The target is a DUF6883 domain-containing protein from Dethiosulfovibrio, and the sequence used may be a single domain of it. The site spans a charged helix, two strands with the loop between them, and a few nearby loop residues.

Target sequence: MASLNNLTIEIPEAKIFRYALNEQHPSGKHKAFVFESVLGFNSSNGDKLIEKIKAAVLQNVDRLTEKGRTPDGSLRYELILEIEGENGRVAKVLTAWQKIGSTLRLVTIHVCKNR

The binder is an antibody Fv, numbered sequentially along each chain.

Starting design: VH: QVQLQQPGAELVKPGASVKLSCKASGYNFDYYAMHWVKQRPGRGLEWIGRIAPEYGTAKYNEKFKSKATLTVDKPSSTAYMQLSSLTSEDSAVYYCARYSGYPPGRLSYWGQGTTLTVSS VL: QAVVTQESALTTSPGETVTLTCRSSTGAVTTFNNANWVQEKPDHLFTGLIGGTSSRQPGVPARFSGSLIGDKAALTITGAQTEDEAIYFCALRYNGHTVFGGGTKLTVL

Computed backbone of the complex, before any changes:
Amino acid sequence: MASLNNLTIEIPEAKIFRYALNEQHPSGKHKAFVFESVLGFNSSNGDKLIEKIKAAVLQNVDRLTEKGRTPDGSLRYELILEIEGENGRVAKVLTAWQKIGSTLRLVTIHVCKNR
Amino acid sequence: QVQLQQPGAELVKPGASVKLSCKASGYNFDYYAMHWVKQRPGRGLEWIGRIAPEYGTAKYNEKFKSKATLTVDKPSSTAYMQLSSLTSEDSAVYYCARYSGYPPGRLSYWGQGTTLTVSS
Amino acid sequence: QAVVTQESALTTSPGETVTLTCRSSTGAVTTFNNANWVQEKPDHLFTGLIGGTSSRQPGVPARFSGSLIGDKAALTITGAQTEDEAIYFCALRYNGHTVFGGGTKLTVL
């Protein structure tokens, strides 16, 4: 298996601000509602969500689960993180990643339904 | 209104274990992390750890990892901290605390504290 | 393990402005550290003052303000009063855990 040590974590701002926390996005608006209602994240504090996910994935690299390959051949990983939100609530967040060299790039996030 | 209820005092002998309780009311206990804090008289505060009641998962200050065990009983909305192998250094006031949900990020809710005395 | 450092003691006078600081051993304090300030009065009364760096709790007098100054979190009391004599703790958050400073004893003479 490829080494998962010394990874660089990349979270594109568009995945967060234009999609996951964007109440106006046609397909992402339900995610934005859930992130705000469950964890208190919205477009005004989305930088804190980015930092929490970066810190959490780096602390949980050993639990990354390989999920096959992207169409370009890159390995895909998933990791469910316990995130304490800005409102003090704790919920599981699924994070999906693509590994590009030593960089783990975020593909998607969502709050897990099964509490 | 959020309330965190703790017993006022506990007296225990060295070498024993004690299980301190924190009964929560006025909110959904399962959703919010419960934090534990130690205060020795005339000294600072020390964060012991916190537990996520929904999942039963705890994070600890490394200093307390071998001393404290955090658990919850969700049906009774009660958090517990067990302290093992008690010594006089464990004599302190122990608080449970919770951060505010809105506005977020404030250490707003504190129990009244339990004064633990470890004496022979 | 992060260490949070505060002045051990400060002395001020009624009407003066005093600033208490809170330093992190890991680097500059940012809004991600969610700085909180808690007051302990001599009668063992705890009162949360500030959270989220600068967010004042309800009922806390406006003379208390929180900020970031340089690399540190700061609690500023503008126009200190005799009842402000207390011990002040800061707390900084790191990756899901909280570290308290040692507390600053403020004397108002």
């Amino acid at each position: 298996m490829a080494s998962l040590n010394n990874l660089t974590i990349e979270i594109p701002e568009a995945k967060i601000f234009r999609y996951a926390l964007n109440e106006q996005h046609p397909s992402g608006k339900h995610k934005a509602f859930v992130f705000e209602s469950v964890l208190g994240f919205n477009s005004s504090n989305g930088d804190k969500l980015i930092e929490k996910i970066k810190a959490a994935v780096l602390q949980n690299v050993d639990r990354l689960t390989e999920k096959g390959r992207t169409p370009d051949g890159s390995l895909r990983y998933e990791l469910i993180l316990e995130i304490e939100g800005e409102n003090g609530r704790v919920a599981k967040v699924l994070t999906a990643w693509q590994k590009i060299g030593s960089t783990l790039r975020l593909v998607t996030i969502h709050v897990c339904k099964n509490r | 209104q959020v309330q965190l209820q703790q017993p006022g005092a506990e007296l225990v002998k060295p070498g024993a274990s004690v299980k301190l309780s924190c009964k929560a009311s006025g909110y959904n206990f399962d959703y919010y992390a419960m934090h534990w804090v130690k205060q020795r008289p005339g000294r600072g505060l020390e964060w012991i750890g916190r537990i996520a009641p929904e999942y039963g998962t705890a994070k600890y200050n490394e200093k307390f990892k071998s001393k404290a065990t955090l658990t919850v009983d969700k049906p009774s909305s009660t958090a517990y901290m067990q302290l093992s192998s008690l010594t006089s250094e464990d004599s302190a006031v122990y608080y449970c605390a919770r951060y505010s949900g809105y506005p977020p990020g404030r250490l707003s809710y504190w129990g009244q504290g339990t004064t633990l005395t470890v004496s022979s | 393990q992060a260490v949070v450092t505060q002045e051990s003691a400060l002395t001020t006078s009624p009407g003066e402005t005093v600033t208490l600081t809170c330093r992190s051993s890991t680097g500059a304090v940012t809004t991600f550290n969610n700085a909180n300030w808690v007051q302990e009065k001599p009668d063992h009364l705890f009162t949360g003052l500030i959270g989220g760096t600068s967010s004042r709790q309800p009922g806390v007098p406006a003379r208390f303000s929180g900020s970031l100054i340089g690399d540190k979190a700061a609690l500023t009391i503008t126009g200190a009063q005799t009842e402000d004599e207390a011990i002040y703790f800061c707390a900084l958050r790191y990756n899901g855990h909280t570290v308290f400073g040692g507390g600053t004893k403020l004397t108002v003479l």

Every structure and binding effect here is computed; nothing is measured. Each design is built from the best so far, the incumbent, and compared with it.

## Design 1

Heavy-chain Y31V replaces a tyrosine lying against target R89, with a backbone hydrogen bond to target V90. Light-chain F32L replaces a ring resting on target helix residues D47, K48 and E51. Predicted affinity rises, and this becomes the incumbent. All those contacts persist, so smaller aliphatic side chains appear sufficient, though neither substitution can be credited alone.

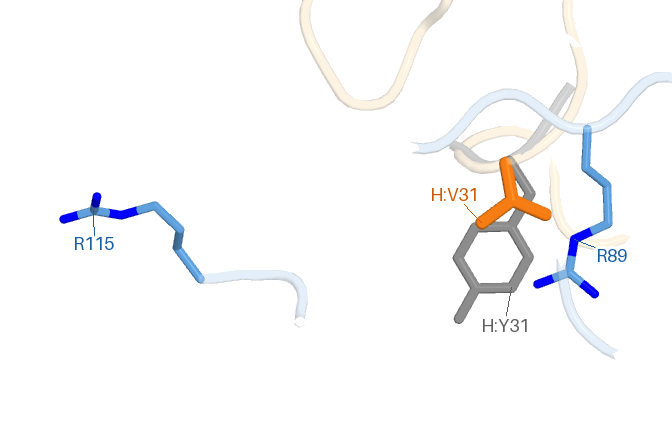
Heavy-chain Y31V near target R89 and R115, with the old side chain gray, the new one orange and target residues blue. Only one of the repeated predictions is pictured each time, with dashes for its possible hydrogen bonds; the text counts only contacts that most of the models share.

## Design 2

Heavy-chain Y102Q changes a CDR-H3 residue with no consistent target contact. The substitution is expected to help and is kept. Glutamine only grazes target E86 and N87, but heavy-chain P103 now meets target G40 and E86 while P104 loses its packing, and heavy-chain A33 reaches target E84. The gain may come from the loop settling differently.

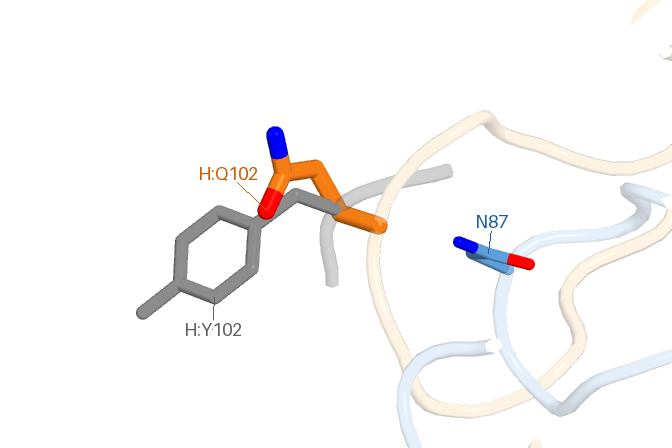
Heavy-chain Y102Q beside target N87.

## Design 3

Heavy-chain P103R removes the proline resting on target G40 and E86. The result is a far poorer predicted binder and is dropped. Arginine forms a salt bridge with target E36 and a hydrogen bond to the G40 backbone, but leaves E86, and heavy-chain A33 loses target E84. Proline's rigidity probably matters more than the new bonds.

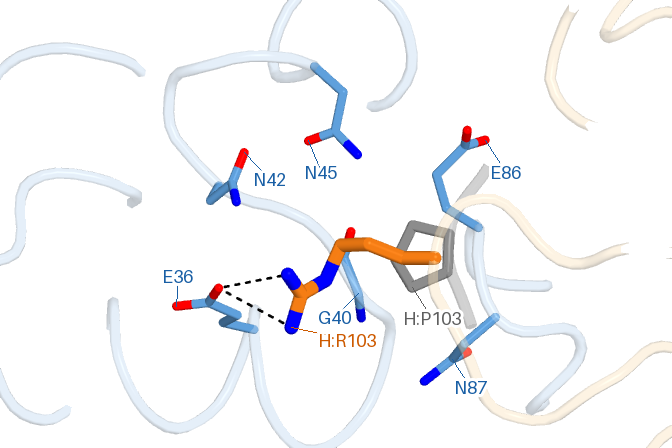
Heavy-chain P103R among target E36, G40 and E86.

## Design 4

Heavy-chain Y32R replaces a ring lying on target G88 and R89, while light-chain T31A alters a residue that brushes target D47 and K48. Predicted affinity falls sharply, so the incumbent stands. The complex cannot be modelled reliably. Arginine beside target R89 could be repelled, but the two effects are not separated.

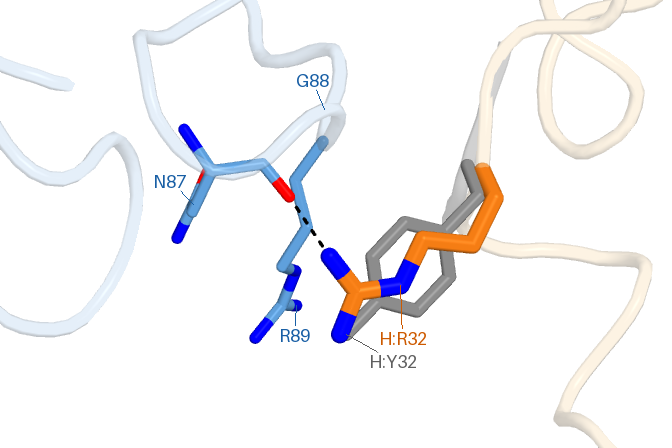
Heavy-chain Y32R with target N87, G88 and R89.

## Design 5

Heavy-chain V31I enlarges the residue contacting target R89 and V90, and heavy-chain Y32N removes the ring over target G88 and R89. The pair is expected to hurt greatly and is discarded. No dependable binding arrangement emerges. Loss of Y32, shared with design 4, is a plausible cause, although it is never tested alone.

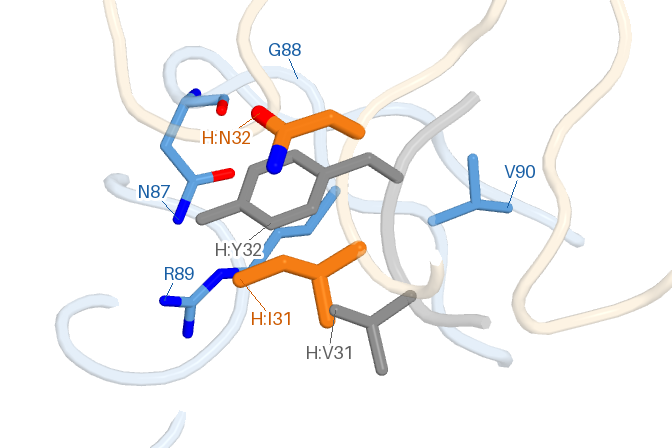
Heavy-chain V31I and Y32N, laid onto the earlier design's pose, near target G88, R89 and V90.

## Design 6

Light-chain R93D reverses a charge that pairs with target E86 but also sits near the positive target K52. Predicted affinity is about unchanged, and the arginine stays. Aspartate makes no lasting contact, and heavy-chain A33 loses target E84. Relief from repulsion may offset the lost salt bridge.

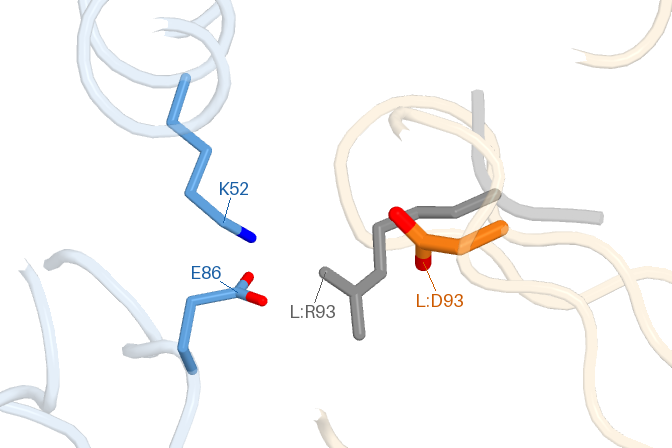
Light-chain R93D with target K52 and E86.

## Design 7

In CDR-H2, heavy-chain A52V enlarges a residue set against target V90, and T57L removes a hydrogen bond to target E82. This is a much poorer predicted binder, and neither substitution is kept. Its placement on the target is uncertain. Crowding at V90, loss of the hydroxyl, or both could be responsible.

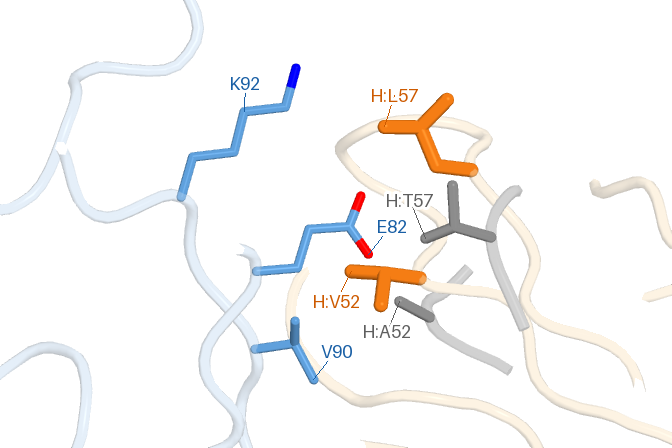
Heavy-chain T57L and A52V near target E82, V90 and K92.

## Design 8

Heavy-chain E54R reverses the charge of a residue in faint contact with target N114. The resulting design is a better predicted binder and takes over as incumbent. Arginine lies against N114 and hydrogen-bonds to it, suggesting that a long donor side chain suits this edge of the site.

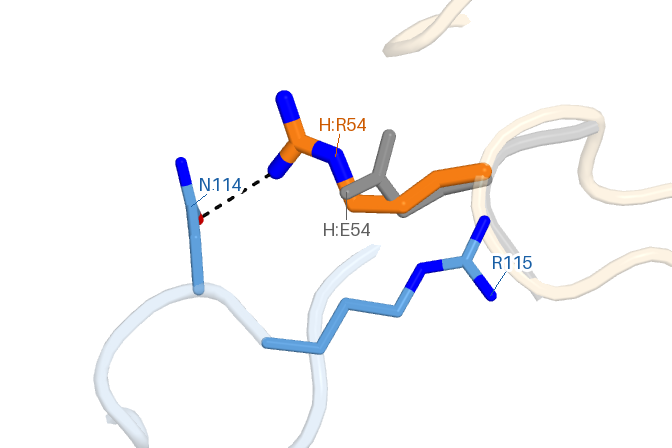
Heavy-chain E54R beside target N114 and R115.

## Design 9

Heavy-chain N28T and light-chain T98W change residues with no regular target contact, while light-chain N95R changes one touching target A55. Predicted affinity rises, and all three carry forward. R95 still touches A55, and the other two remain uninvolved. Heavy-chain Y99, however, now lies against target E84, N87 and G88. The benefit may be indirect and cannot be assigned to one substitution.

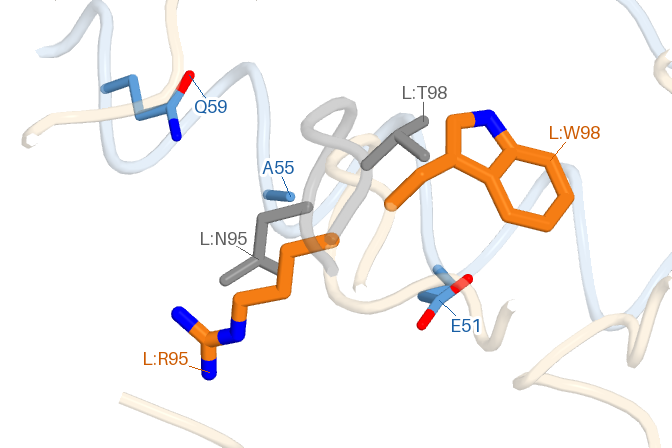
Light-chain N95R and T98W, with target E51, A55 and Q59.

## Design 10

Light-chain L32N makes polar the residue resting on target D47, K48 and E51. The substitution is expected to hurt, so leucine remains. Asparagine manages only a glancing contact with D47. Phenylalanine and leucine both cover this patch, probably because nonpolar bulk fits against the carbon portions of its charged side chains.

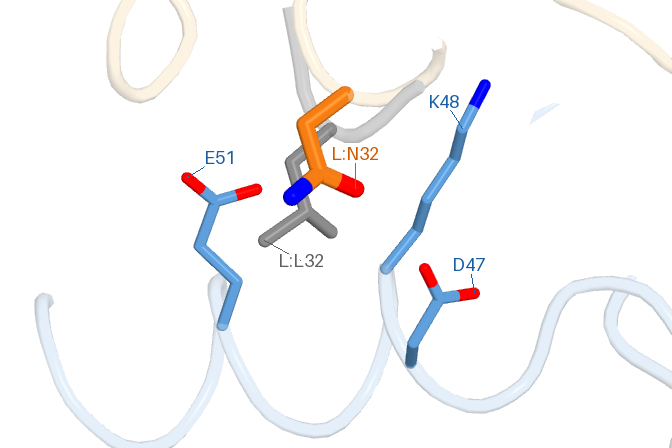
Light-chain L32N facing target D47, K48 and E51.

## Design 11

Heavy-chain G105L adds a side chain where the binder's backbone hydrogen-bonds to both the backbone and side chain of target E86. Predicted affinity falls steeply, and glycine is retained. Leucine touches E86, but those bonds vanish. Target E84 gains a hydrogen bond from heavy-chain Y99 while losing heavy-chain A33 and H35. Glycine likely permits a close approach that leucine obstructs.

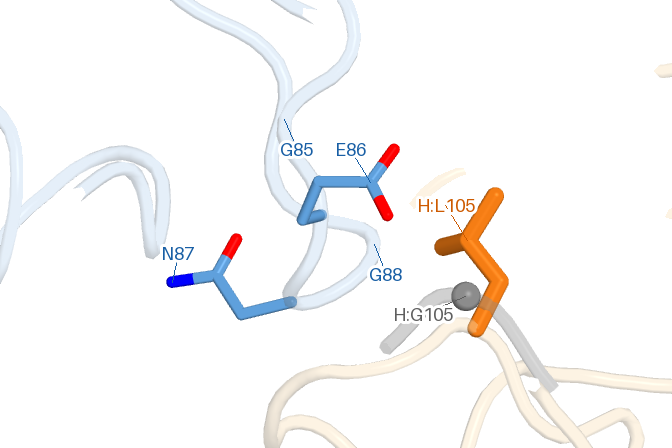
Heavy-chain G105L beside the target stretch from G85 to G88.

## Design 12

Heavy-chain Y99H shrinks the ring covering target E84, N87 and G88. The design is a far poorer predicted binder and is set aside. Histidine hydrogen-bonds to the backbone of target E86 and N87 but no longer covers E84. Heavy-chain G101 loses its bond to N87, and heavy-chain G105 and light-chain N34 each lose one to E86. Tyrosine seems to position the target loop for these partners.

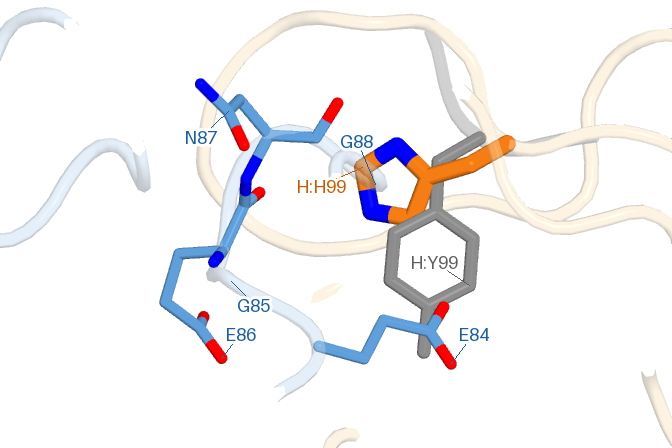
Heavy-chain Y99H against target residues E84 to G88.

## Design 13

Heavy-chain A52P alters the contact with target V90, heavy-chain Y99A strips the ring from target E84, N87 and G88, and light-chain R95K changes the residue on target A55. Together they are expected to hurt severely, leaving the incumbent in place. No trustworthy structure results. Given design 12, losing Y99 may be enough, though the others could contribute.

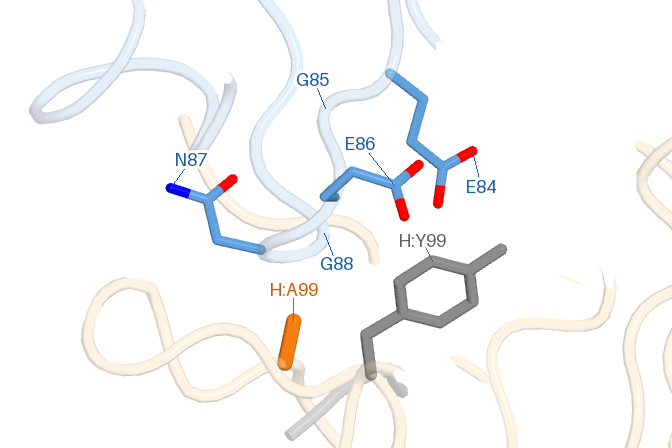
Heavy-chain Y99A with target residues E84 to G88.

## Design 14

Heavy-chain Y99L puts an aliphatic side chain in place of the ring on target E84, N87 and G88. Predicted affinity falls a long way, and tyrosine stays. Leucine reaches only G88, and the same heavy-chain G105 and light-chain N34 bonds to target E86 disappear as with histidine. Neither a smaller ring nor hydrophobicity alone appears to replace tyrosine's size and shape.

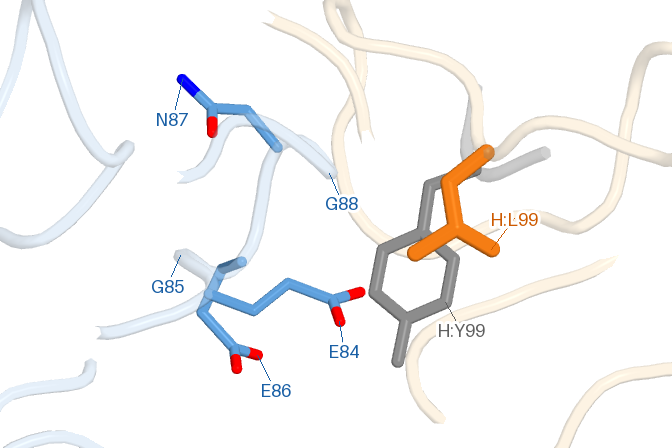
Heavy-chain Y99L near target E84, N87 and G88.

## Design 15

Heavy-chain P104Y replaces a proline that only skims target K48 and E86. The substitution is expected to hurt badly and is not adopted. The modelled complex is unreliable, so contacts offer no explanation. Proline may shape CDR-H3, or tyrosine may simply be too large here.

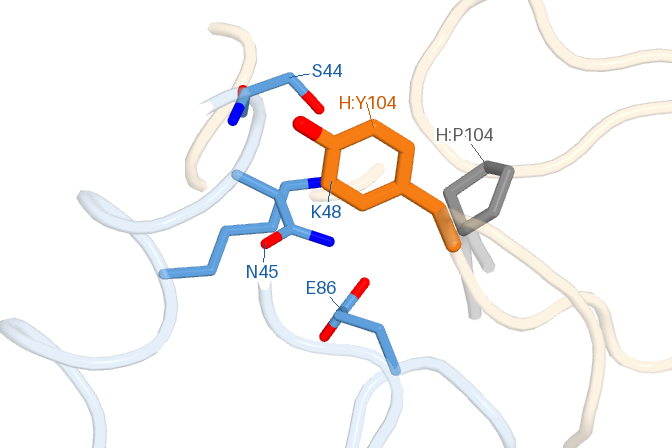
Heavy-chain P104Y, laid onto the earlier design's pose, near target N45, K48 and E86.

## Design 16

Heavy-chain R54Y replaces the hydrogen-bond partner of target N114, heavy-chain P104T the proline skimming target K48 and E86, and light-chain R95L the residue on target A55. This is a much poorer predicted binder, and the incumbent holds. The binder shifts, and none of the new residues keeps a stable contact. Heavy-chain Y32 loses a hydrogen bond to target R89, while heavy-chain P103 and G105 lose contacts with target E86. Disturbing CDR-H3 would fit design 15, but the cause is not isolated.

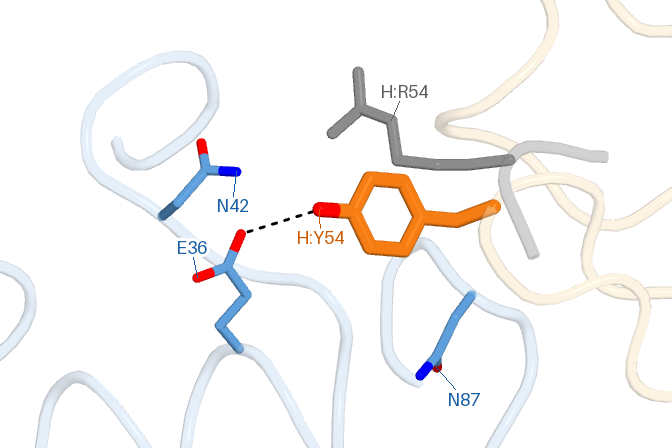
Heavy-chain R54Y, with the old binder laid onto the new pose, near target E36, N42 and N87.

## The final design

Design 9 is the best overall, a far better predicted binder than the start, with a confidently modelled interface. It carries heavy-chain N28T, Y31V, E54R and Y102Q, and light-chain F32L, N95R and T98W.

Final sequence: VH: QVQLQQPGAELVKPGASVKLSCKASGYTFDVYAMHWVKQRPGRGLEWIGRIAPRYGTAKYNEKFKSKATLTVDKPSSTAYMQLSSLTSEDSAVYYCARYSGQPPGRLSYWGQGTTLTVSS VL: QAVVTQESALTTSPGETVTLTCRSSTGAVTTLNNANWVQEKPDHLFTGLIGGTSSRQPGVPARFSGSLIGDKAALTITGAQTEDEAIYFCALRYRGHWVFGGGTKLTVL

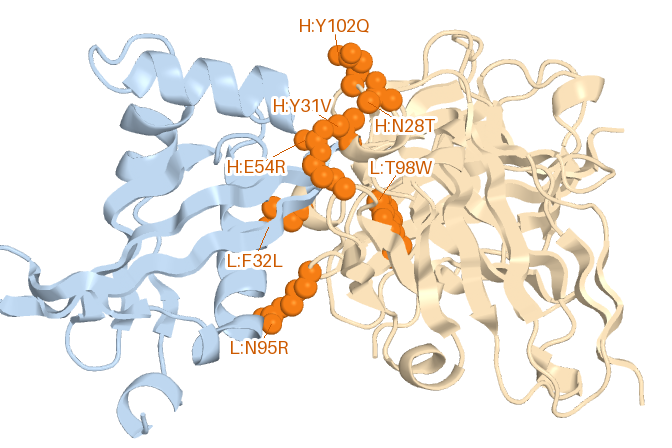
The final complex, with the target pale blue, the binder pale orange and side chains that differ from the start as orange spheres.

## What this target wants

The predictions favor a close fit around target E84 to G88. That calls for tyrosine at heavy-chain 99, glycine at 105 and prolines at 103 and 104. In the model, heavy-chain H35 and R50 supply polar partners for target E84, and light-chain N34 supplies one for target E86.

Along the target strands, they favor retaining heavy-chain Y32 over G88 and R89, a small A52 against V90, and the T57 hydroxyl at E82, although these are only changed in combinations. Heavy-chain Y55 covers target V90 to K92 but is untested.

At the edges, the predictions favor nonpolar bulk at light-chain 32, arginine at heavy-chain 54 and glutamine over tyrosine at heavy-chain 102, with little preference between arginine and aspartate at light-chain 93. They argue against shrinking heavy-chain Y99, putting a small polar residue at light-chain 32, or trading the CDR-H3 prolines and G105 for larger side chains, even when new contacts form.